Designing a minibinder for methionine synthase

Target, methionine synthase from Bacillota: MNKIITEIKQGLMDGDAQQVKEKTELALAYGVKPKKIIQQGLLPTMQSISQKFYKGEIFIPDVLMSSRAMHASLYVLQPILSLSNETSKGIVVVGTVAGDLHDIGKNMVSMMLKGAGYRVIDLGIDVPATDFITAVHKHKPDVLAMSALLTTTMGELGKVVMALKEKGLRQQVKIIIGGAPVTPEFAMAVEADAYAADSFSAIEVVNALVGEKVELFTVS

Starting binder: MSERLEKILEQAFEVYEEWREDFPDDPEADDTFISFLRVYLRKYGLEELTEEIWEEIRRRRRER

Folding the sequences together gives this model.
Amino acid sequence: MNKIITEIKQGLMDGDAQQVKEKTELALAYGVKPKKIIQQGLLPTMQSISQKFYKGEIFIPDVLMSSRAMHASLYVLQPILSLSNETSKGIVVVGTVAGDLHDIGKNMVSMMLKGAGYRVIDLGIDVPATDFITAVHKHKPDVLAMSALLTTTMGELGKVVMALKEKGLRQQVKIIIGGAPVTPEFAMAVEADAYAADSFSAIEVVNALVGEKVELFTVS
Amino acid sequence: MSERLEKILEQAFEVYEEWREDFPDDPEADDTFISFLRVYLRKYGLEELTEEIWEEIRRRRRER
């Protein structure tokens, strides 16, 4: 079981999308949970690969090939992670706050939300508060999902919430925040509606905020 | 066009061709590729050129 996850990680490092796809399918066949594959295989490995890229140890074709391999795994996992049906579920705006350059978790959340039936508007990374406000005003989303992956950028989450209040838009949208340094206590302090501990739980939290359903234990 | 930019474009184009072969029926394949390309171009200060690079990638593919 852990050998299969190791093979997924090796495939990501090698940029071998076929191996990652096949080992993801094999892991599922052996009863490995999608959450474990994501949290122990995909996320930490892609984070390590991204760090090597920023250090100059590998280059654009290497990281793009690894990103392709991660996409292959997520594509296998997506139907299982969503309780998808054919009904429209709503609009979600997604972005990483200003000064934060990390995108891997956001791309995973976006892909899984699309698979779950949401229309996703992805603002990208390094998104200033004004762009979040414009997107909320223009698209009238059901959920605004924001992430900060550095302690130095966490304050931007609060700035967006405050700016939405100042513009009279706060009550029109549910706000979920996440990222490695974000805690439930911080989410409460900035008056977000919800907190997601990881990319997997983010989907369940979005489902709950939109449908007000309790399909699993709620998170706060 | 800088020598670095042209090399990046050639390398990204080669990966994109394999990307399309791996995900021929995925309607989100292009958007996913662009999203990752944009992130990685940022290291070189080229994020603002993402759309120009993407348009050139598409042009080269059409000419095959």
């Amino acid at each position: 079981m852990n050998k299969i996850i190791t093979e997924i990680k090796q495939g990501l490092m090698d940029g071998d999308a076929q191996q990652v796809k096949e080992k993801t399918e094999l892991a599922l066949a052996y009863g490995v949970k999608p959450k474990k594959i994501i949290q122990q295989g995909l996320l930490p490995t892609m984070q390590s690969i991204s760090q090597k890229f920023y250090k100059g140890e590998i280059f654009i074709p290497d990281v793009l090939m690894s990103s392709r391999a991660m996409h292959a795994s997520l594509y296998v996992l997506q139907p299982i992670l969503s309780l998808s049906n054919e009904t429209s579920k709503g609009i979600v705006v997604v972005g990483t706050v200003a000064g934060d350059l990390h995108d891997i978790g956001k791309n995973m959340v976006s892909m899984m939300l699309k698979g779950a039936g949401y229309r996703v508007i992805d603002l990208g990374i390094d998104v200033p508060a004004t762009d979040f406000i414009t997107a909320v005003h223009k698209h009238k989303p059901d959920v605004l999902a924001m992430s900060a992956l550095l302690t130095t950028t966490m304050g931007e989450l609060g700035k967006v919430v405050m700016a939405l209040k100042e513009k009279g838009l706060r009550q029109q949208v549910k706000i979920i925040i996440g990222g490695a340094p974000v805690t439930p206590e911080f989410a409460m302090a900035v008056e977000a509606d919800a907190y997601a501990a990881d990319s997997f739980s983010a989907i369940e939290v979005v489902n709950a905020l939109v449908g007000e359903k309790v399909e699993l234990f709620t998170v706060s | 066009m800088s020598e670095r930019l042209e090399k990046i474009l050639e390398q990204a184009f080669e990966v994109y061709e394999e990307w399309r072969e791996d995900f021929p029926d995925d309607p989100e394949a292009d958007d996913t590729f662009i999203s990752f390309l944009r992130v990685y171009l940022r290291k070189y200060g080229l994020e603002e050129l993402t759309e120009e690079i993407w348009e050139e990638i598409r042009r080269r593919r059409r000419e095959r």

Every structure here, and every gain, loss or tie in binding, is a computed estimate and has not been measured.

1. Binder D22, in the first helix, lies against target R68 and forms a salt bridge with it. Does the D22→N variant show enhanced predicted affinity over the starting design? Result: No, greatly diminished. The variant has no reliable bound structure, and the starting design stays as the current lead. Asparagine is close to aspartate in size but uncharged, which suggests that the charge pairing with R68 matters.

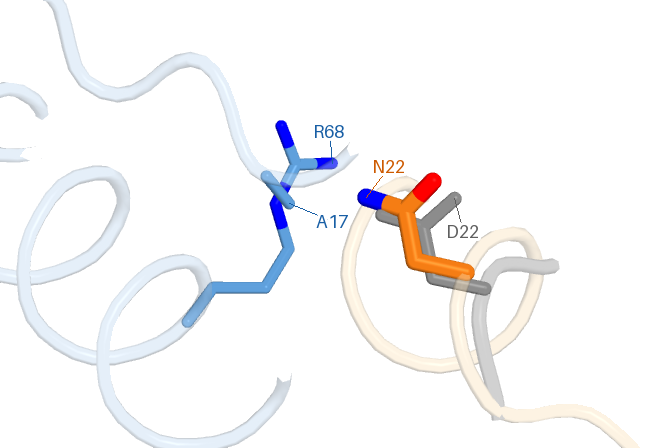
D22→N near target A17 and R68, with the old side chain in gray, the new one in orange and target residues in blue. Here and below, any dashes link polar atoms that lie close in one sampled model; the text follows the consensus of the predictions, so the two can differ.

2. In the binder's loop, F23 touches target R68, H71 and A72, while D26 hydrogen-bonds to H71 and touches Y75. Binder K43, in the second helix, lies against target F53 and Y54 and hydrogen-bonds to the F53 backbone. How should F23→A/D26→S/K43→Y be ranked against the current lead in predicted binding? Result: Far below it. No convincing complex emerges. Shrinking both loop residues may remove support around target H71, but the three effects cannot be separated.

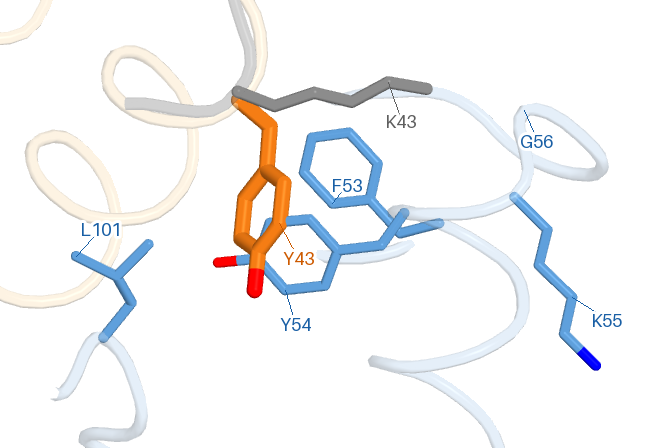
K43→Y with target F53, Y54, K55, G56 and L101.

3. Binder F23 and K43 make the contacts just described, and binder S35 only grazes target N107. Up, down or flat: how does F23→I/S35→L/K43→R affect predicted binding? Result: Sharply down. The binder's placement becomes uncertain. Losing the aromatic ring at position 23 is a possible cause shared with the previous trial, though neither tests it alone.

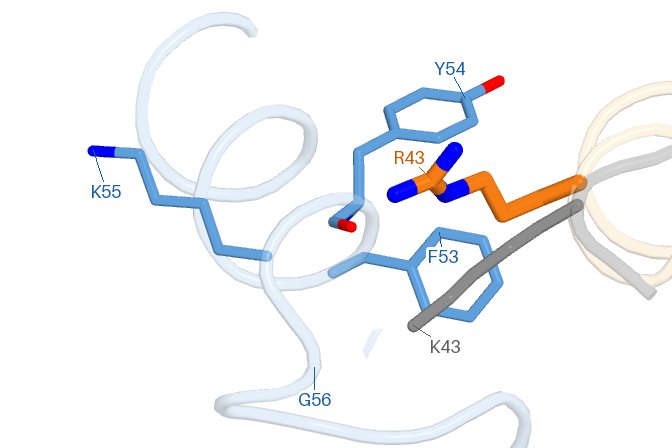
K43→R with target F53, Y54, K55 and G56.

4. Binder K43 lays its charged side chain along target F53 and Y54, with a hydrogen bond to the F53 backbone. Is K43→I predicted to enhance affinity over the current lead? Result: Yes, and it becomes the current lead. Isoleucine keeps both aromatic neighbours and gives up the hydrogen bond. Elsewhere, binder I8 loses touch with target I60, and binder F23 with target R68. A nonpolar side chain probably suits these rings better than lysine, whose charge is costly to shield from water.

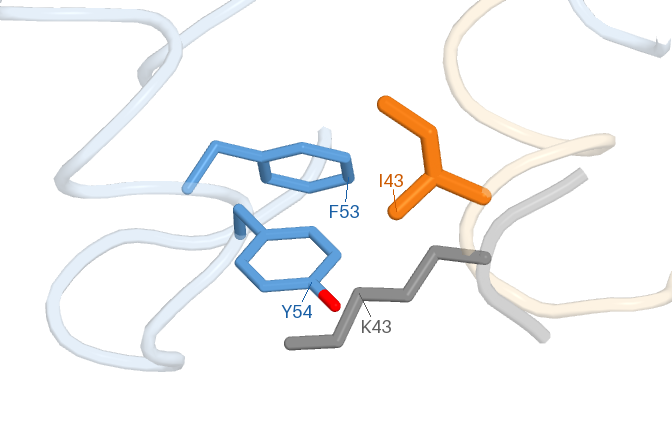
K43→I beside target F53 and Y54.

5. Binder R42, in the second helix, has no consistent contact with the target in the current lead. Where does R42→I rank in predicted binding? Result: Far below the lead. Isoleucine does reach target L101, so the contacts do not explain the loss. Arginine may contribute through longer-range electrostatics or by favoring the helix.

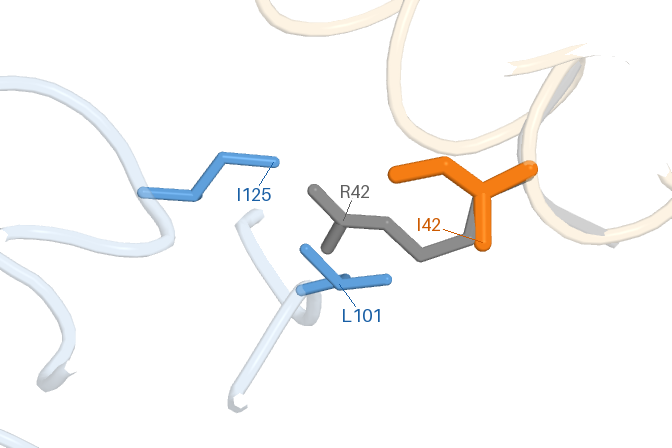
R42→I with target L101 and I125.

6. Binder S35 also lacks a lasting contact with the target. Does S35→A send predicted binding up, down or leave it flat? Result: Flat, so the lead is unchanged. Alanine makes no regular contact either, and binder Y40 slips away from target L64. The serine hydroxyl appears to contribute little.

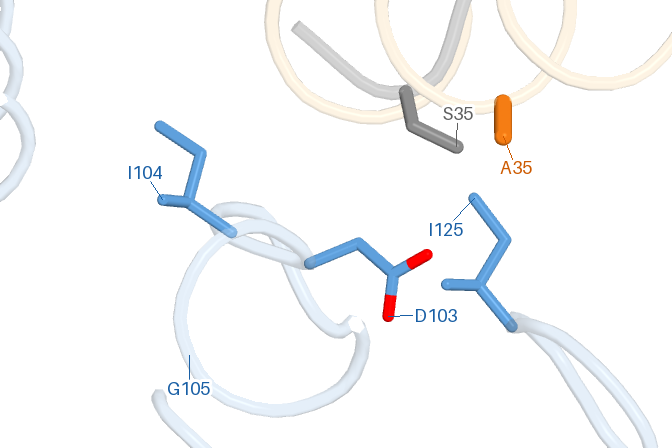
S35→A near target D103, I104, G105 and I125.

7. Binder A12 just brushes target L64, binder D22 pairs with target R68, and binder T32 rests against target H71. Does A12→L/D22→N/T32→A show enhanced predicted affinity over the current lead? Result: No, greatly diminished. No dependable binding arrangement is found. D22→N was damaging alone and could account for this, so little is learned about the other two substitutions.

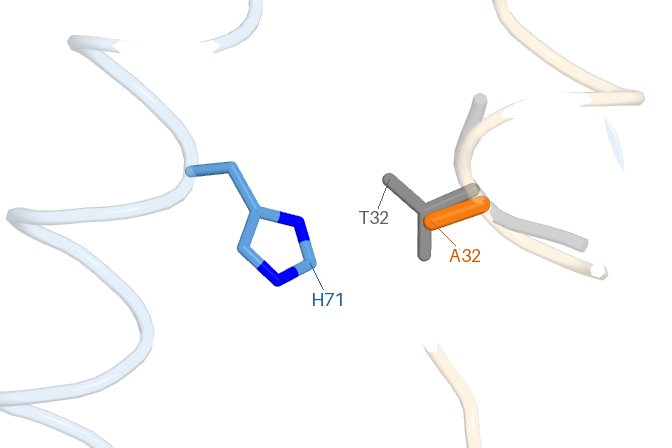
T32→A beside target H71.

8. In the binder's second helix, T32 touches target H71, and L37 makes only glancing contact with target L64. How should T32→F/L37→F be ranked in predicted binding? Result: Above the current lead, and both substitutions are carried forward. F32 keeps H71 and adds target M111, while F37 settles against target I60 and L64. Binder W19 also gains contact with L64. The larger rings plausibly cover nonpolar surface that the smaller side chains left open, although neither can be credited separately.

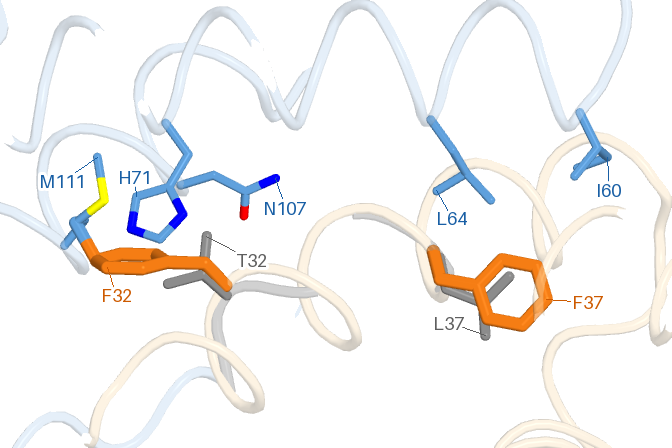
T32→F/L37→F with target I60, L64, H71, N107 and M111.

9. Binder E18 forms a salt bridge with target R68. Binder Y40 sits against target F53, V63 and L64 and hydrogen-bonds to S67. Up, down or flat: what does E18→L/Y40→F do to predicted binding? Result: Flat, and the pair is not adopted. L18 lies along target M65 and R68, while F40 touches target S50, F53 and V63 without the hydrogen bond. New nonpolar contact may offset the lost polar interactions, or the two substitutions may cancel each other.

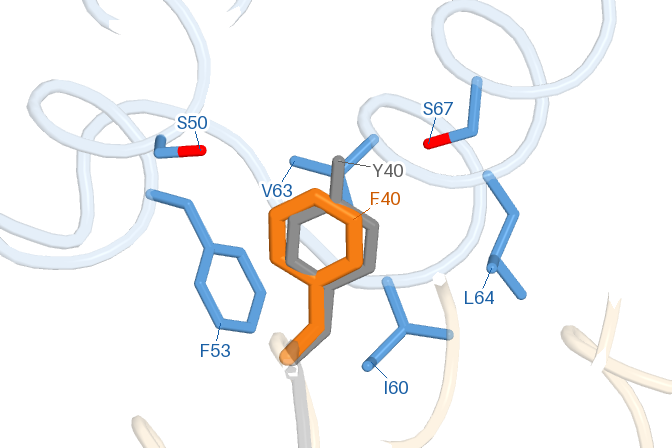
Y40→F among target S50, F53, I60, V63, L64 and S67.

10. Binder E18 still pairs with target R68, binder F36 touches target S67 and M70, and binder V39 touches target D103. Is E18→L/F36→M/V39→R expected to enhance affinity over the current lead? Result: Yes, and all three enter the lead. L18 lies against target M65 and R68, and M36 keeps its neighbours while adding target M108. R39 hydrogen-bonds to target S50, leans on F200 and forms a salt bridge with D198. Binder Y40 moves its hydrogen bond from target S67 to S50 and leaves L64, while binder F32 loses target M111. The new charge pair and methionine's flexible fit are both plausible contributors, but no substitution is isolated.

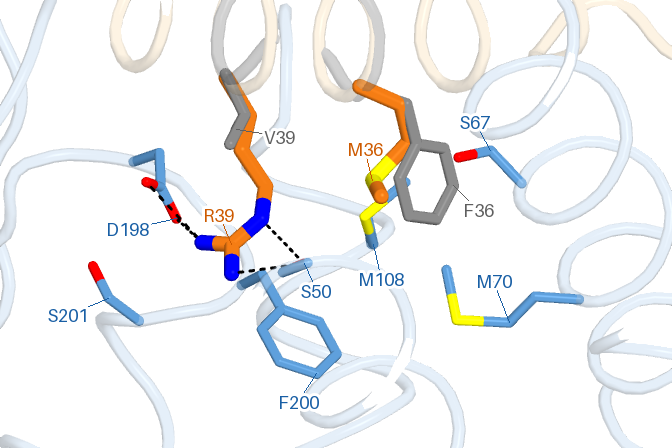
F36→M/V39→R with target S50, S67, M70, M108, D198, F200 and S201.

11. Along the binder's first helix, Q11 touches target P61, W19 lies against S67 and R68 and hydrogen-bonds to H71, and D22 pairs with R68. Where does Q11→L/W19→S/D22→Y rank in predicted binding? Result: Far below the current lead. The complex can no longer be modelled with confidence. Removing both a large ring and a negative charge probably weakens the hold around target R68, though the individual costs are unknown.

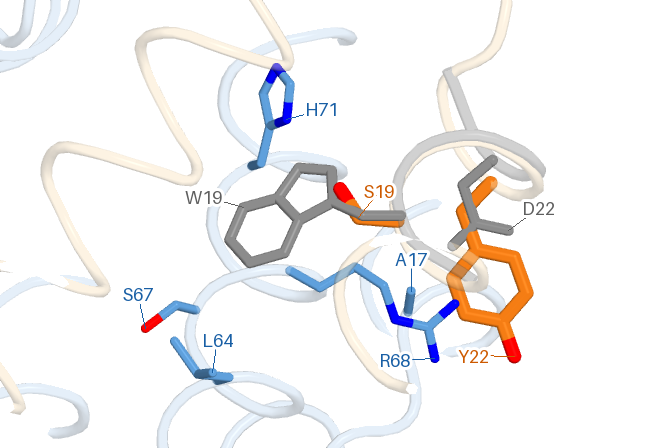
W19→S/D22→Y near target A17, L64, S67, R68 and H71.

12. Binder D22 pairs with target R68, binder F23 now covers target H71, A72 and Y75, and binder F37 touches target L64. Is predicted binding up, down or flat with D22→Y/F23→I/F37→L? Result: Steeply down, with no trustworthy bound structure. Every variant that replaces D22 has fared badly, consistent with a need for its charge. Losing the two phenylalanine rings may add to the damage.

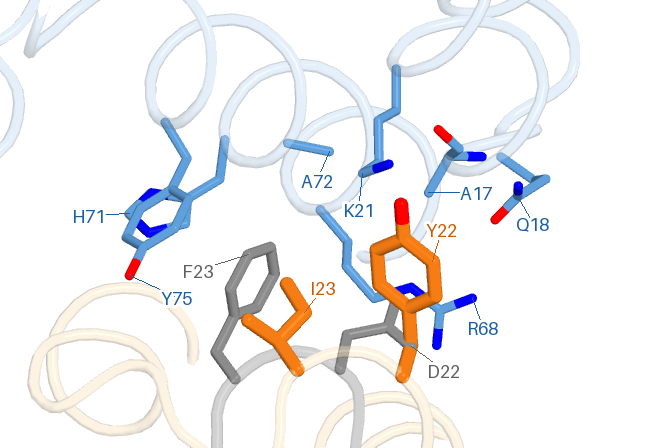
D22→Y/F23→I with target A17, Q18, K21, R68, H71, A72 and Y75.

13. Binder S35 now sits at the edge of contact with target I104, G105 and S199. Does S35→H show enhanced predicted affinity over the current lead? Result: Yes, and it is carried forward. Histidine nestles against target G105, M108, D198 and S199, and hydrogen-bonds to both the side chain and backbone of S199. Its polar ring seems to span a gap that serine and alanine are too short to cross. The leucine tried here came with other substitutions, so it cannot show whether bulk alone would do.

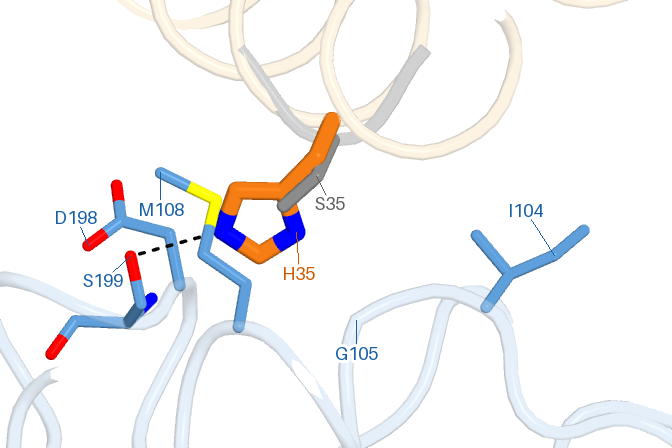
S35→H among target I104, G105, M108, D198 and S199.

14. Binder I8, early in the first helix, is again in contact with target I60. How should I8→K be ranked against the current lead in predicted binding? Result: Far below it. Lysine makes no stable target contact. Binder W19 gains target L64 and binder R38 hydrogen-bonds to the backbone of target A197, but these do not compensate. A charge is probably a poor partner for I60, and it may also disturb the binder's own packing.

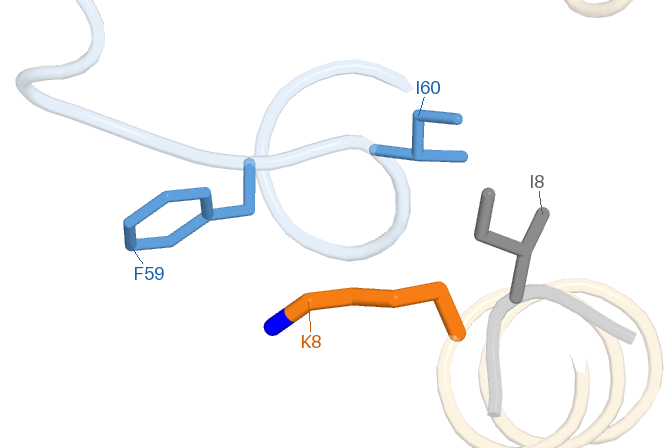
I8→K beside target F59 and I60.

15. Binder V15 fits against target P61, L64 and M65, while binder R38 only skims target A180. Up, down or flat: how does V15→D/R38→E affect predicted binding? Result: Far down. The variant has no well-defined position on the target. Burying aspartate in a nonpolar patch is the likelier cause, though the charge reversal at position 38, near target D198, may contribute.

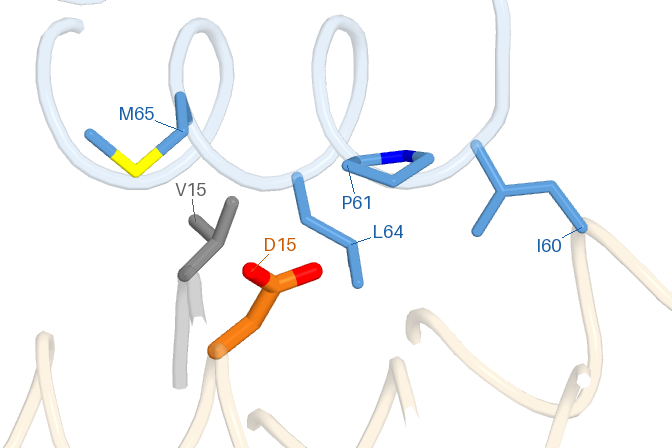
V15→D facing target I60, P61, L64 and M65.

16. Binder I43 rests on target F53 and Y54. Is I43→M predicted to enhance affinity over the current lead? Result: No, it is comparable, and isoleucine stays. Methionine keeps F53 but loses Y54. This suggests that nonpolar character matters more here than exact shape.

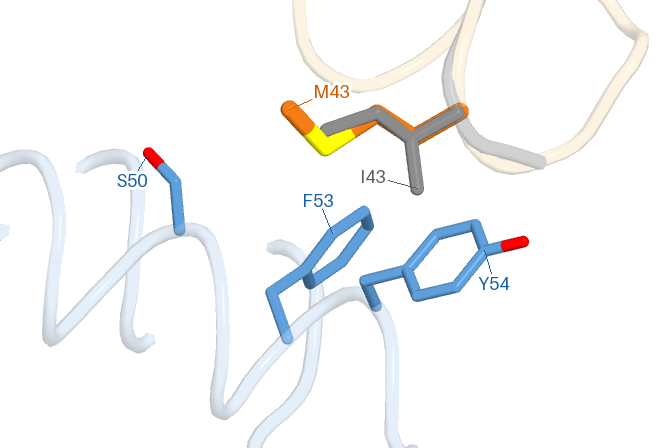
I43→M with target S50, F53 and Y54.

The best design overall is the lead from trial 13. It carries E18→L/T32→F/S35→H/F36→M/L37→F/V39→R/K43→I and is predicted to bind far better than the starting design, with a confidently modelled interface.

Final binder: MSERLEKILEQAFEVYELWREDFPDDPEADDFFIHMFRRYLRIYGLEELTEEIWEEIRRRRRER

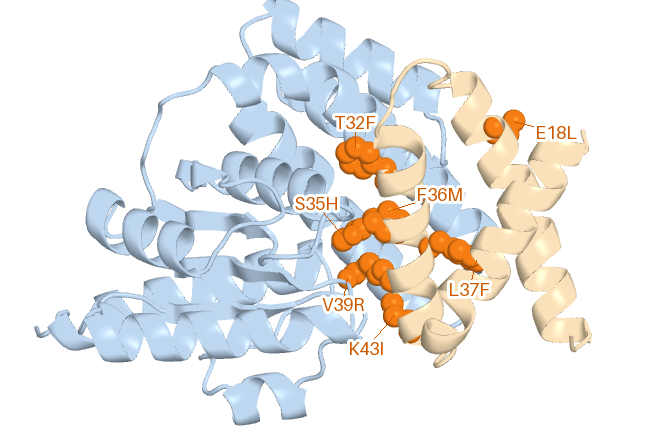
The whole final complex, with the target in pale blue, the binder in pale orange and the side chains that differ from the start as orange spheres.

What does this target want from a binder? The predictions favor nonpolar cover for target I60, P61, L64 and M65, supplied by binder I8, V15, L18, F33 and F37. Beside target F53 and Y54, they favor isoleucine or methionine at binder position 43, with Y40 and Y44 also meeting F53. Binder W19, F23 and F32 surround target H71 with aromatic rings, and M36 reaches target M70 and M108, although these four positions were only ever changed alongside others.

The favored polar residues have specific partners. Binder D22 supplies a negative charge for target R68, binder H35 hydrogen-bonds to target S199, and binder R39 and R42 both pair with target D198 in the final model. The binder's other salt bridge to R68, from E18, appears dispensable.

The predictions argue against removing the charge at binder position 22, replacing R42 with isoleucine, or placing a charge against the nonpolar patch at position 8 and probably 15. Trading away the rings at positions 19 and 23 also looks risky, on less direct evidence.